Student: The target is a phosphatase from unclassified Gammaproteobacteria: MSENIRENFEDLGGKFITEFSVLIKNLECINTLIFDWDGVFNSGIKSLDEGNGFNESDAMGINMLRFALWLKNKRLPRAIIVTGEKNSLAENFAKREHFNSIYSGVKNKSLVINKIRLAYNIDKKNIACFFDDINDVGMVKECGVRFLMRKDSSPLFERFIIQKEYCDYVSANSGASQGLREVSELFIGMIGLFSDVVENRANNTDQYKKYFLEREKVDTELFQTLITS

The starting design is an 89-residue minibinder: NKEVDRLIKQFVDIVKEAGKVKEFDALLDEMKATPDKEERNLLYQEFVEELLTIEEQIRIMRVGVQLKEKHGLNIVEVIMDKAPELLKQ

The predicted pose of the binder on its target:
């Protein structure tokens, strides 16, 4: 299963920067998921009247990843969005999916991640993050497993991240083309749970129902950077 | 609840140590006059982020985390309910 997984994702166009068996080991430590929004859930296009949207395939992938971690760890992972701009669609997504929190309007992502780590007593090695751009560099240094969403317009940034070893995997698909679905499937597959997740979800088993009830009890906290100073 | 009271005392002590009791009293008055939950949250976040040091913010976040994860309580609602009595000393 694991060697077929590596080949399938390399054939897709994904790049393993961390050696595959080391990445499997590191994924075993994850209990916290931190997502950037723009360029991760979408293309990063801005609208004055609306926040940037998301794709339902990505939403399903993330929910399946959270269910897989619940199966593995016997508790919900923490799911957190940290975004540089105030975004009502990101806030509504976090509420709909019952993420633990969203931090919007964040000017300094590394500071916010550090505050989260210290307040929740979370080790860097327990955090997987999903990012796409220069303003995430501080954040990735606070995380144990780092997924770069591919952006073909940024080849020098990708090279910089790879050379510094600031990521573990570069997705084949961008945020505009369901890269989060790709990385969710990869993660679930690498921890050996993809068939279990699909069967439980498709059959609406008692295990999936229990996970979903626990998820639905999470009251999403909204943290917004001040608009004025 | 004895643990909740202890946690709110920790919050109040942090505010006192920061020298921000007057500003916190003003926050309580403004929140009391604000019926919308999201607006109250913004007022609280403004107080924490603009008036407290990074270290004080982390300590207060820990109180909020414990209230939420151990007791299912929102720190903004609990401080509105319990902090006024503790501030009187």
């Amino acid at each position: 299963m694991s060697e077929n997984i590596r080949e399938n994702f390399e054939d897709l166009g994904g790049k393993f920067i961390t050696e595959f068996s080391v990445l499997i080991k590191n994924l075993e430590c994850i209990n916290t998921l931190i997502f950037d929004w723009d360029g991760v859930f979408n293309s990063g296009i801005k609208s004055l009247d609306e926040g940037n949207g998301f794709n339902e395939s990505d939403a399903m992938g993330i929910n399946m990843l959270r269910f897989a971690l619940w199966l593995k760890n016997k508790r919900l992972p923490r799911a957190i969005i940290v975004t540089g701009e105030k975004n009502s669609l990101a806030e509504n997504f976090a509420k709909r999916e019952h993420f633990n929190s969203i931090y919007s309007g964040v000017k300094n992502k590394s500071l916010v991640i550090n505050k989260i780590r210290l307040a929740y007593n979370i080790d860097k090695k327990n955090i997987a993050c999903f990012f796409d751009d220069i303003n995430d560099v501080g954040m990735v240094k606070e995380c144990g497993v780092r997924f770069l969403m591919r952006k073909d317009s940024s080849p020098l940034f990708e090279r910089f991240i790879i050379q510094k070893e600031y990521c573990d995997y570069v997705s084949a698909n961008s945020g505009a083309s369901q890269g989060l679905r790709e990385v969710s499937e990869l993660f679930i597959g690498m921890i050996g749970l993809f068939s279990d997740v699909v069967e439980n979800r498709a059959n609406n088993t008692d295990q999936y129902k229990k996970y979903f009830l626990e998820r639905e009890k999470v009251d999403t906290e909204l943290f917004q950077t001040l608009i004025t100073s | 609840n004895k643990e909740v009271d202890r946690l709110i005392k920790q919050f109040v002590d942090i505010v006192k140590e920061a020298g921000k009791v007057k500003e916190f009293d003003a926050l309580l008055d403004e929140m009391k006059a604000t019926p919308d939950k999201e607006e109250r949250n913004l007022l609280y976040q403004e107080f924490v982020e603009e008036l407290l040091t990074i270290e004080e913010q982390i300590r207060i976040m820990r109180v909020g985390v414990q209230l939420k994860e151990k007791h299912g309580l929102n720190i903004v609602e609990v401080i509105m309910d319990k902090a006024p009595e503790l501030l009187k000393q």

How does it sit?

Tutor: Its helix 3 lies along target residues 222 to 226, while helix 4 covers the target helix bearing K115, L118, A119 and Y120. All structures and binding outcomes here are computed, not measured. Each variant is built on the best design so far, the template.

Student: Take E38→N, M61→R and V65→D. E38 grazes target K95 and L222; M61 and V65 cover target K115, A119 and Y120. Weaker or stronger?

Tutor: Far weaker, as predicted, with no reliable pose. Charging two hydrophobic contacts may be the cause.

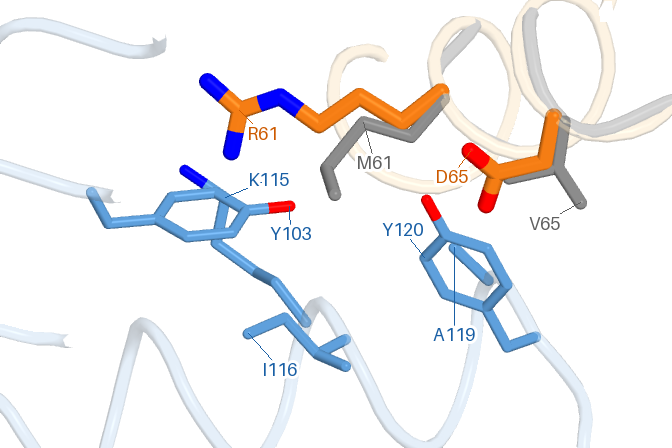
M61→R and V65→D overlaid on the earlier pose near target K115, A119 and Y120, with old side chains gray, new ones orange and target residues blue. Each close-up shows one of several predicted models, with close polar atoms joined by dashes; the text goes by what most predictions agree on, which may be fewer bonds.

Student: E50 rests on target L226. Would E50→K outcompete the template?

Tutor: Plausibly not; they are predicted to be evenly matched. Lysine keeps that contact, so charge seems unimportant here.

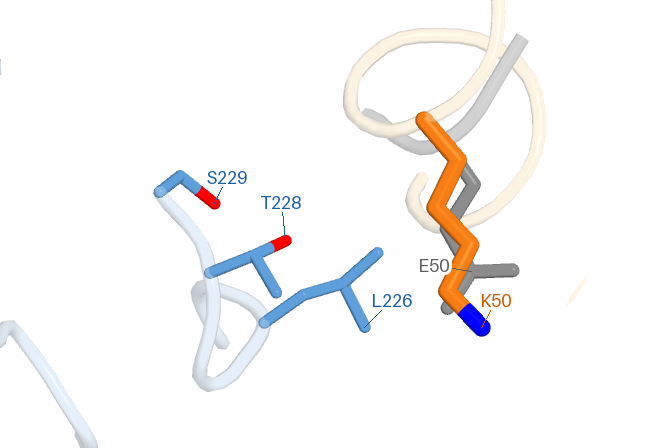
E50→K beside target L226.

Student: Now D25→L, E30→K and E49→Q. Only E49 reaches the target, brushing Q224 to L226. Tighter, looser or the same?

Tutor: Tighter, by prediction, and this becomes the template. Q49 hydrogen-bonds to the target backbone at Q224, and binder N41 at L222. An amide can donate to a backbone carbonyl, which may help, though no change is isolated.

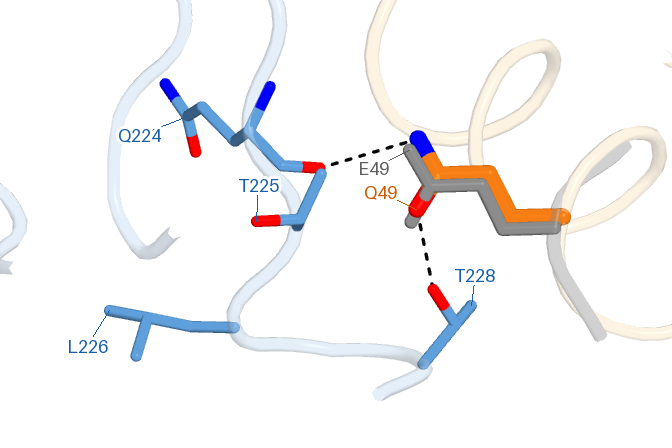
E49→Q beside target Q224, T225 and L226.

Student: Consider L42→I, Q45→V, E46→F and Q49→S. Both glutamines bond to the target backbone, L42 skims target Q224, and E46 has no steady partner. I claim better binding. Agree?

Tutor: Disagree; predicted binding is far worse, without a dependable pose. Removing both amides probably undoes the backbone bonding.

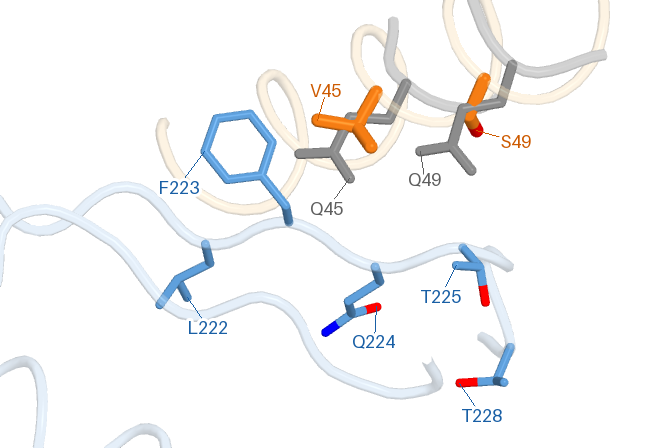
Q45→V and Q49→S near target L222 to T225.

Student: I54 leans on target L111 and K115. Does binding drop with I54→D?

Tutor: No, predicted binding climbs, and the change is kept. Aspartate still lies against target K115 and adds a salt bridge to it, the likely gain.

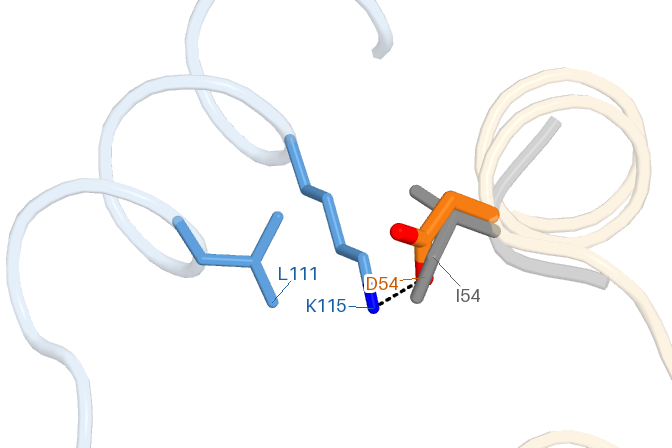
I54→D beside target L111 and K115.

Student: Next, Q49→V, D54→E, M61→Y and K68→H. Q49 bonds to the target backbone at Q224 and L226, K68 at D219; D54 and M61 meet target K115. A poorer binder?

Tutor: Yes, predicted to be far poorer, and no trustworthy pose emerges. Several contacts change together, so blame is uncertain.

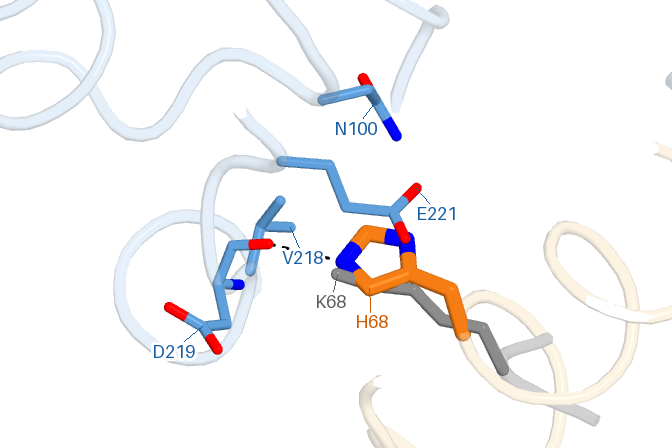
K68→H near target D219 and E221.

Student: Try E38→R, Q49→D, E50→L and V65→E. On the target, E38 pairs with K95, Q49 holds backbone, E50 brushes L226, and V65 covers A119 and Y120. Weaker or stronger?

Tutor: Far weaker in the prediction. R38 pairs with target E91 but nears the target's positive K95. E65 pairs with target R78, which binder E69 loses. The new salt bridges apparently cannot offset the disruption.

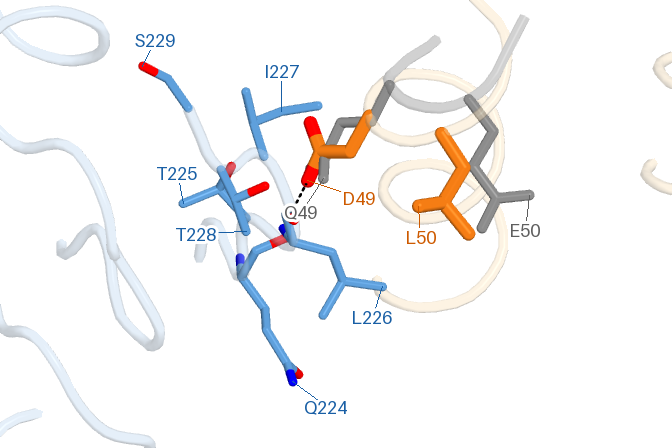
Q49→D and E50→L near target T225, L226 and I227.

Student: Would K37→Q, E38→D, E50→V and V65→K outcompete the template? K37 has no steady partner; the others sit as just described.

Tutor: No, it would be expected to lose badly. The bridge to target K95 disappears, and K65 approaches target R78, probably repelling it.

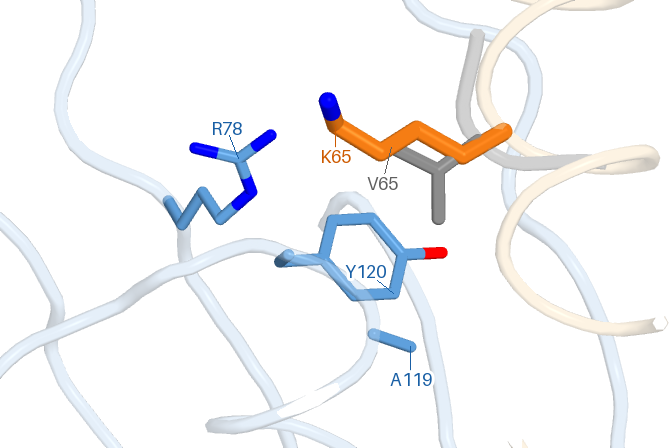
V65→K near target R78, A119 and Y120.

Student: Your verdict on A26→K, L42→F, Q49→E and D54→E? A26 is off the interface, L42 and Q49 meet target Q224, and D54 pairs with target K115.

Tutor: Looser, as modelled. F42 adds contact with target L222, but the backbone bonds from binder positions 41 and 49 vanish, as does the salt bridge from 54. Glutamate may be too long there.

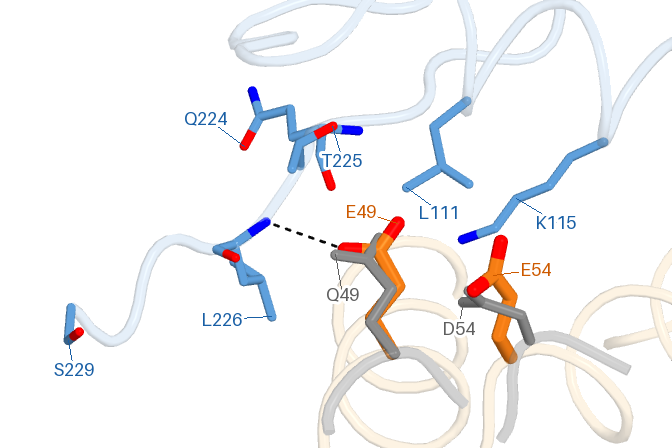
Q49→E and D54→E near target Q224 and K115.

Student: D54→Y alone replaces that partner of target K115. Suppose I claim it binds better.

Tutor: I disagree; it is predicted to bind worse. Tyrosine touches target L111 and K115 and hydrogen-bonds to N114 and the L111 backbone, yet the lost salt bridge seems worth more.

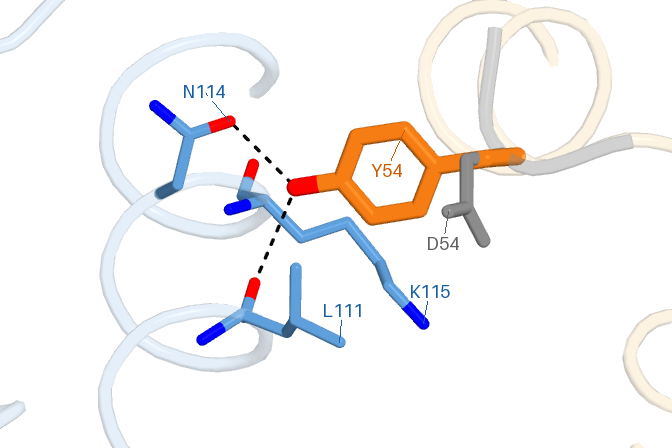
D54→Y beside target L111, N114 and K115.

Student: Judge E46→Q, E50→R, Q57→A and E69→Q. E46 and E50 lie by target L226, Q57 bonds to target K115, and E69 pairs with target R78. Does binding drop?

Tutor: Yes, predicted binding drops steeply. A57 loses the hydrogen bond and Q69 the salt bridge; either could matter.

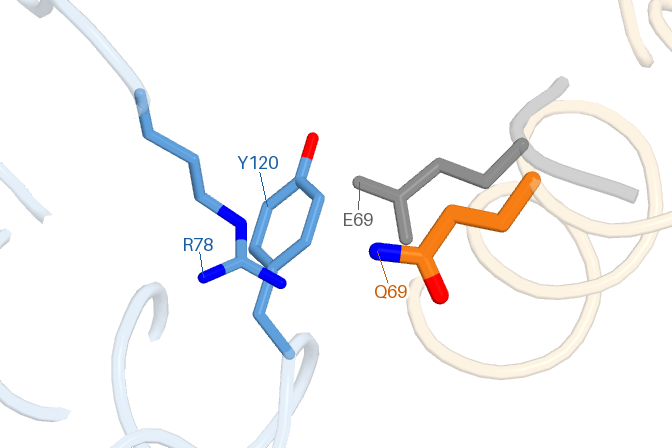
E69→Q beside target R78 and Y120.

Student: Q49→R replaces the amide holding the target backbone at Q224 and L226. Is it a poorer binder?

Tutor: No, an equivalent one by prediction. Arginine lies against target L226, perhaps compensating for the lost hydrogen bonds.

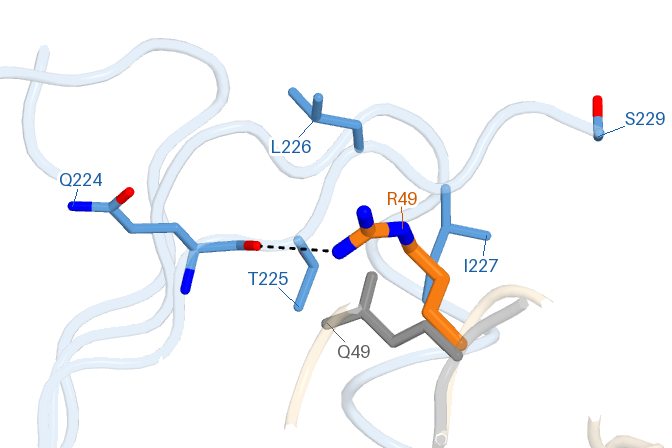
Q49→R near target Q224 and L226.

Student: Take Q45→Y, E50→H and V65→L. On the target, Q45 bonds to the L222 and Q224 backbone, E50 grazes L226, and V65 covers A119 and Y120. Weaker or stronger?

Tutor: Far weaker, as computed, with no credible placement. Losing Q45 is a plausible cause, though the larger leucine could contribute.

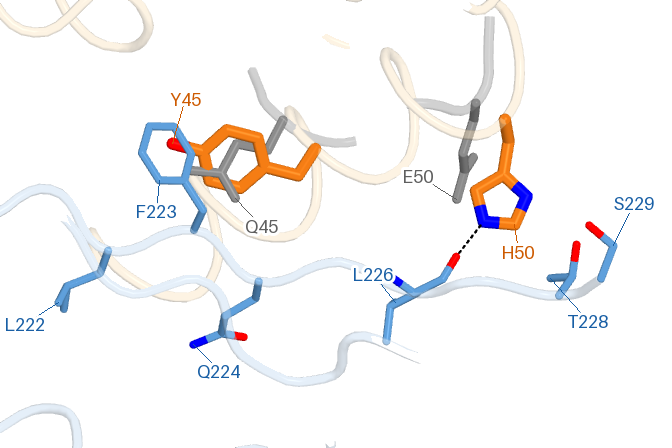
Q45→Y and E50→H near target L222, Q224 and L226.

Student: M61 rests on target K115 and A119. Would M61→F outcompete the template?

Tutor: No, it is predicted to lose heavily. The ring additionally reaches target Y103, I116 and F223, while binder D54 stops packing against K115. The contacts hardly explain so large a loss; perhaps a rigid ring fits worse than flexible methionine.

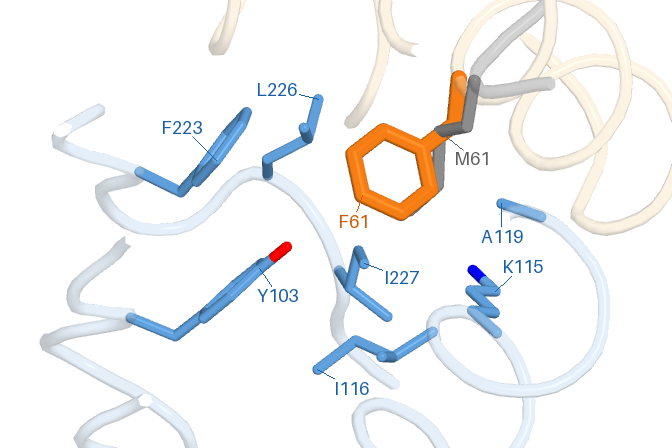
M61→F among target Y103, K115, I116, A119 and F223.

Student: Now V21→E, N41→S, V48→A and I58→V. Neither original valine contacts the target; N41 bonds to its L222 backbone, and I58 touches its K115 and L118. Your verdict?

Tutor: Tighter in the prediction, making this the template. V58 keeps those contacts, S41 loses the bond, and binder K37 gains a salt bridge to target D219. That bridge may help, but no single change can be credited.

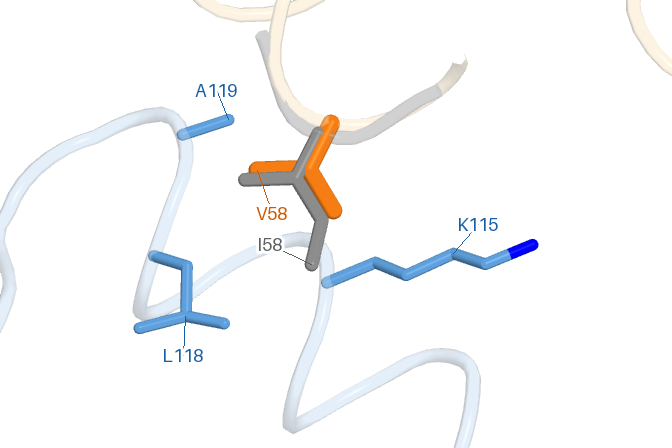
I58→V beside target K115 and L118.

Student: Consider L25→E, Q49→K, D54→E and V58→I. L25 is off the interface, Q49 holds target backbone, and D54 and V58 meet target K115. My claim is a better binder. Agree?

Tutor: Disagree; modelled binding is worse. K49 touches target T225 without the backbone bonds, and E54 again lacks the salt bridge. Those losses probably outweigh the contacts gained by binder Q45 and Q57.

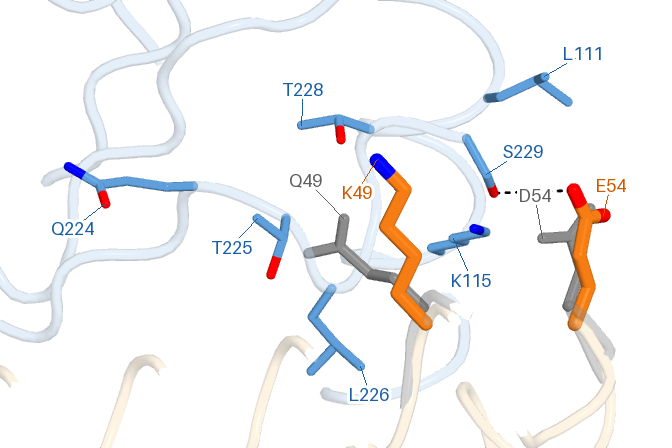
Q49→K and D54→E near target T225 and K115.

Student: Judge E50→K, Q57→E and L87→V. E50 skims target I227, Q57 bonds to target K115, and L87 has no target partner. Does binding drop?

Tutor: No, it is expected to hold steady, and the template stays. E57 forms a salt bridge with target K115, apparently an even trade.

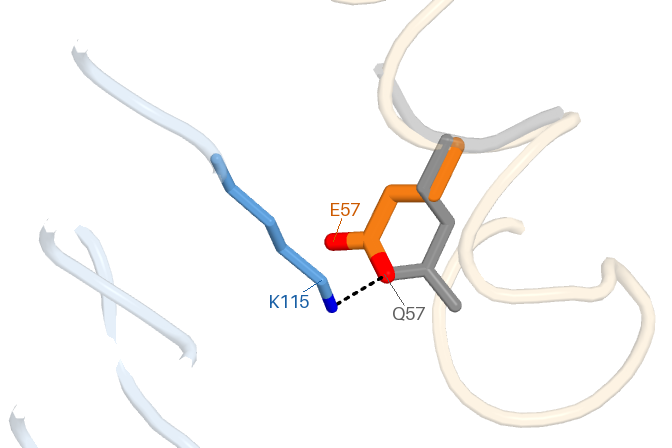
Q57→E beside target K115.

Student: K2 makes no lasting target contact. Is K2→A a poorer binder?

Tutor: No, it is predicted to be equivalent, probably because alanine stays clear of the target too.

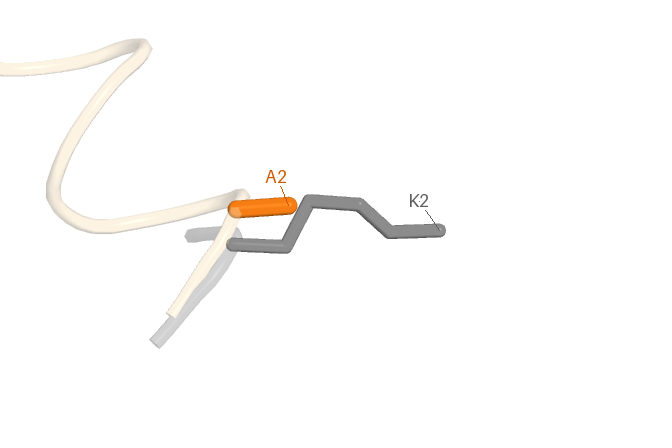
K2→A, with no target residue close enough to draw.

Student: Which design is best overall?

Tutor: The one carrying V21→E, D25→L, E30→K, N41→S, V48→A, E49→Q, I54→D and I58→V. Its interface is confidently modelled, and it is predicted to bind far better than the start: NKEVDRLIKQFVDIVKEAGKEKEFLALLDKMKATPDKEERSLLYQEFAQELLTDEEQVRIMRVGVQLKEKHGLNIVEVIMDKAPELLKQ

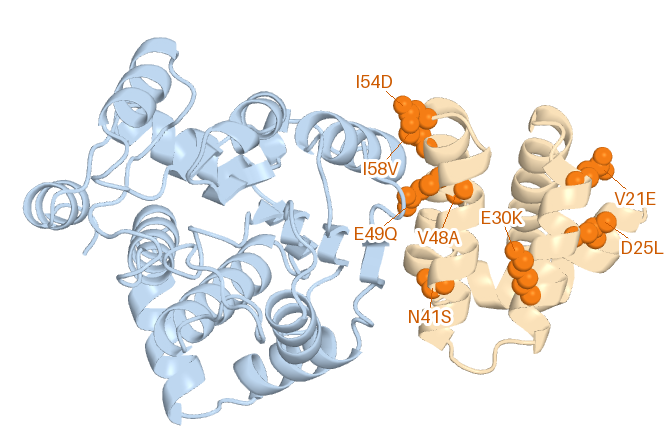
The final complex, target pale blue and binder pale orange, with side chains that differ from the start as orange spheres.

Student: What does this target want from a binder?

Tutor: On helix 3, the predictions favor glutamines at 45 and 49 bonding to the target backbone between L222 and L226, although arginine is tolerated at 49. On helix 4, they favor surrounding target K115 with a short aspartate at 54, glutamine or glutamate at 57, and modest hydrophobic residues, V58 and M61, with V65 over target A119 and Y120. Complementary charges complete the interface: binder E38 with target K95, E69 with target R78, and K37 and K68 by target D219.

They disfavor phenylalanine at 61 and tyrosine at 54, despite the added contacts. Replacing Q45, charging position 65 and lengthening 54 to glutamate also look worth avoiding, though that evidence comes only from combined changes.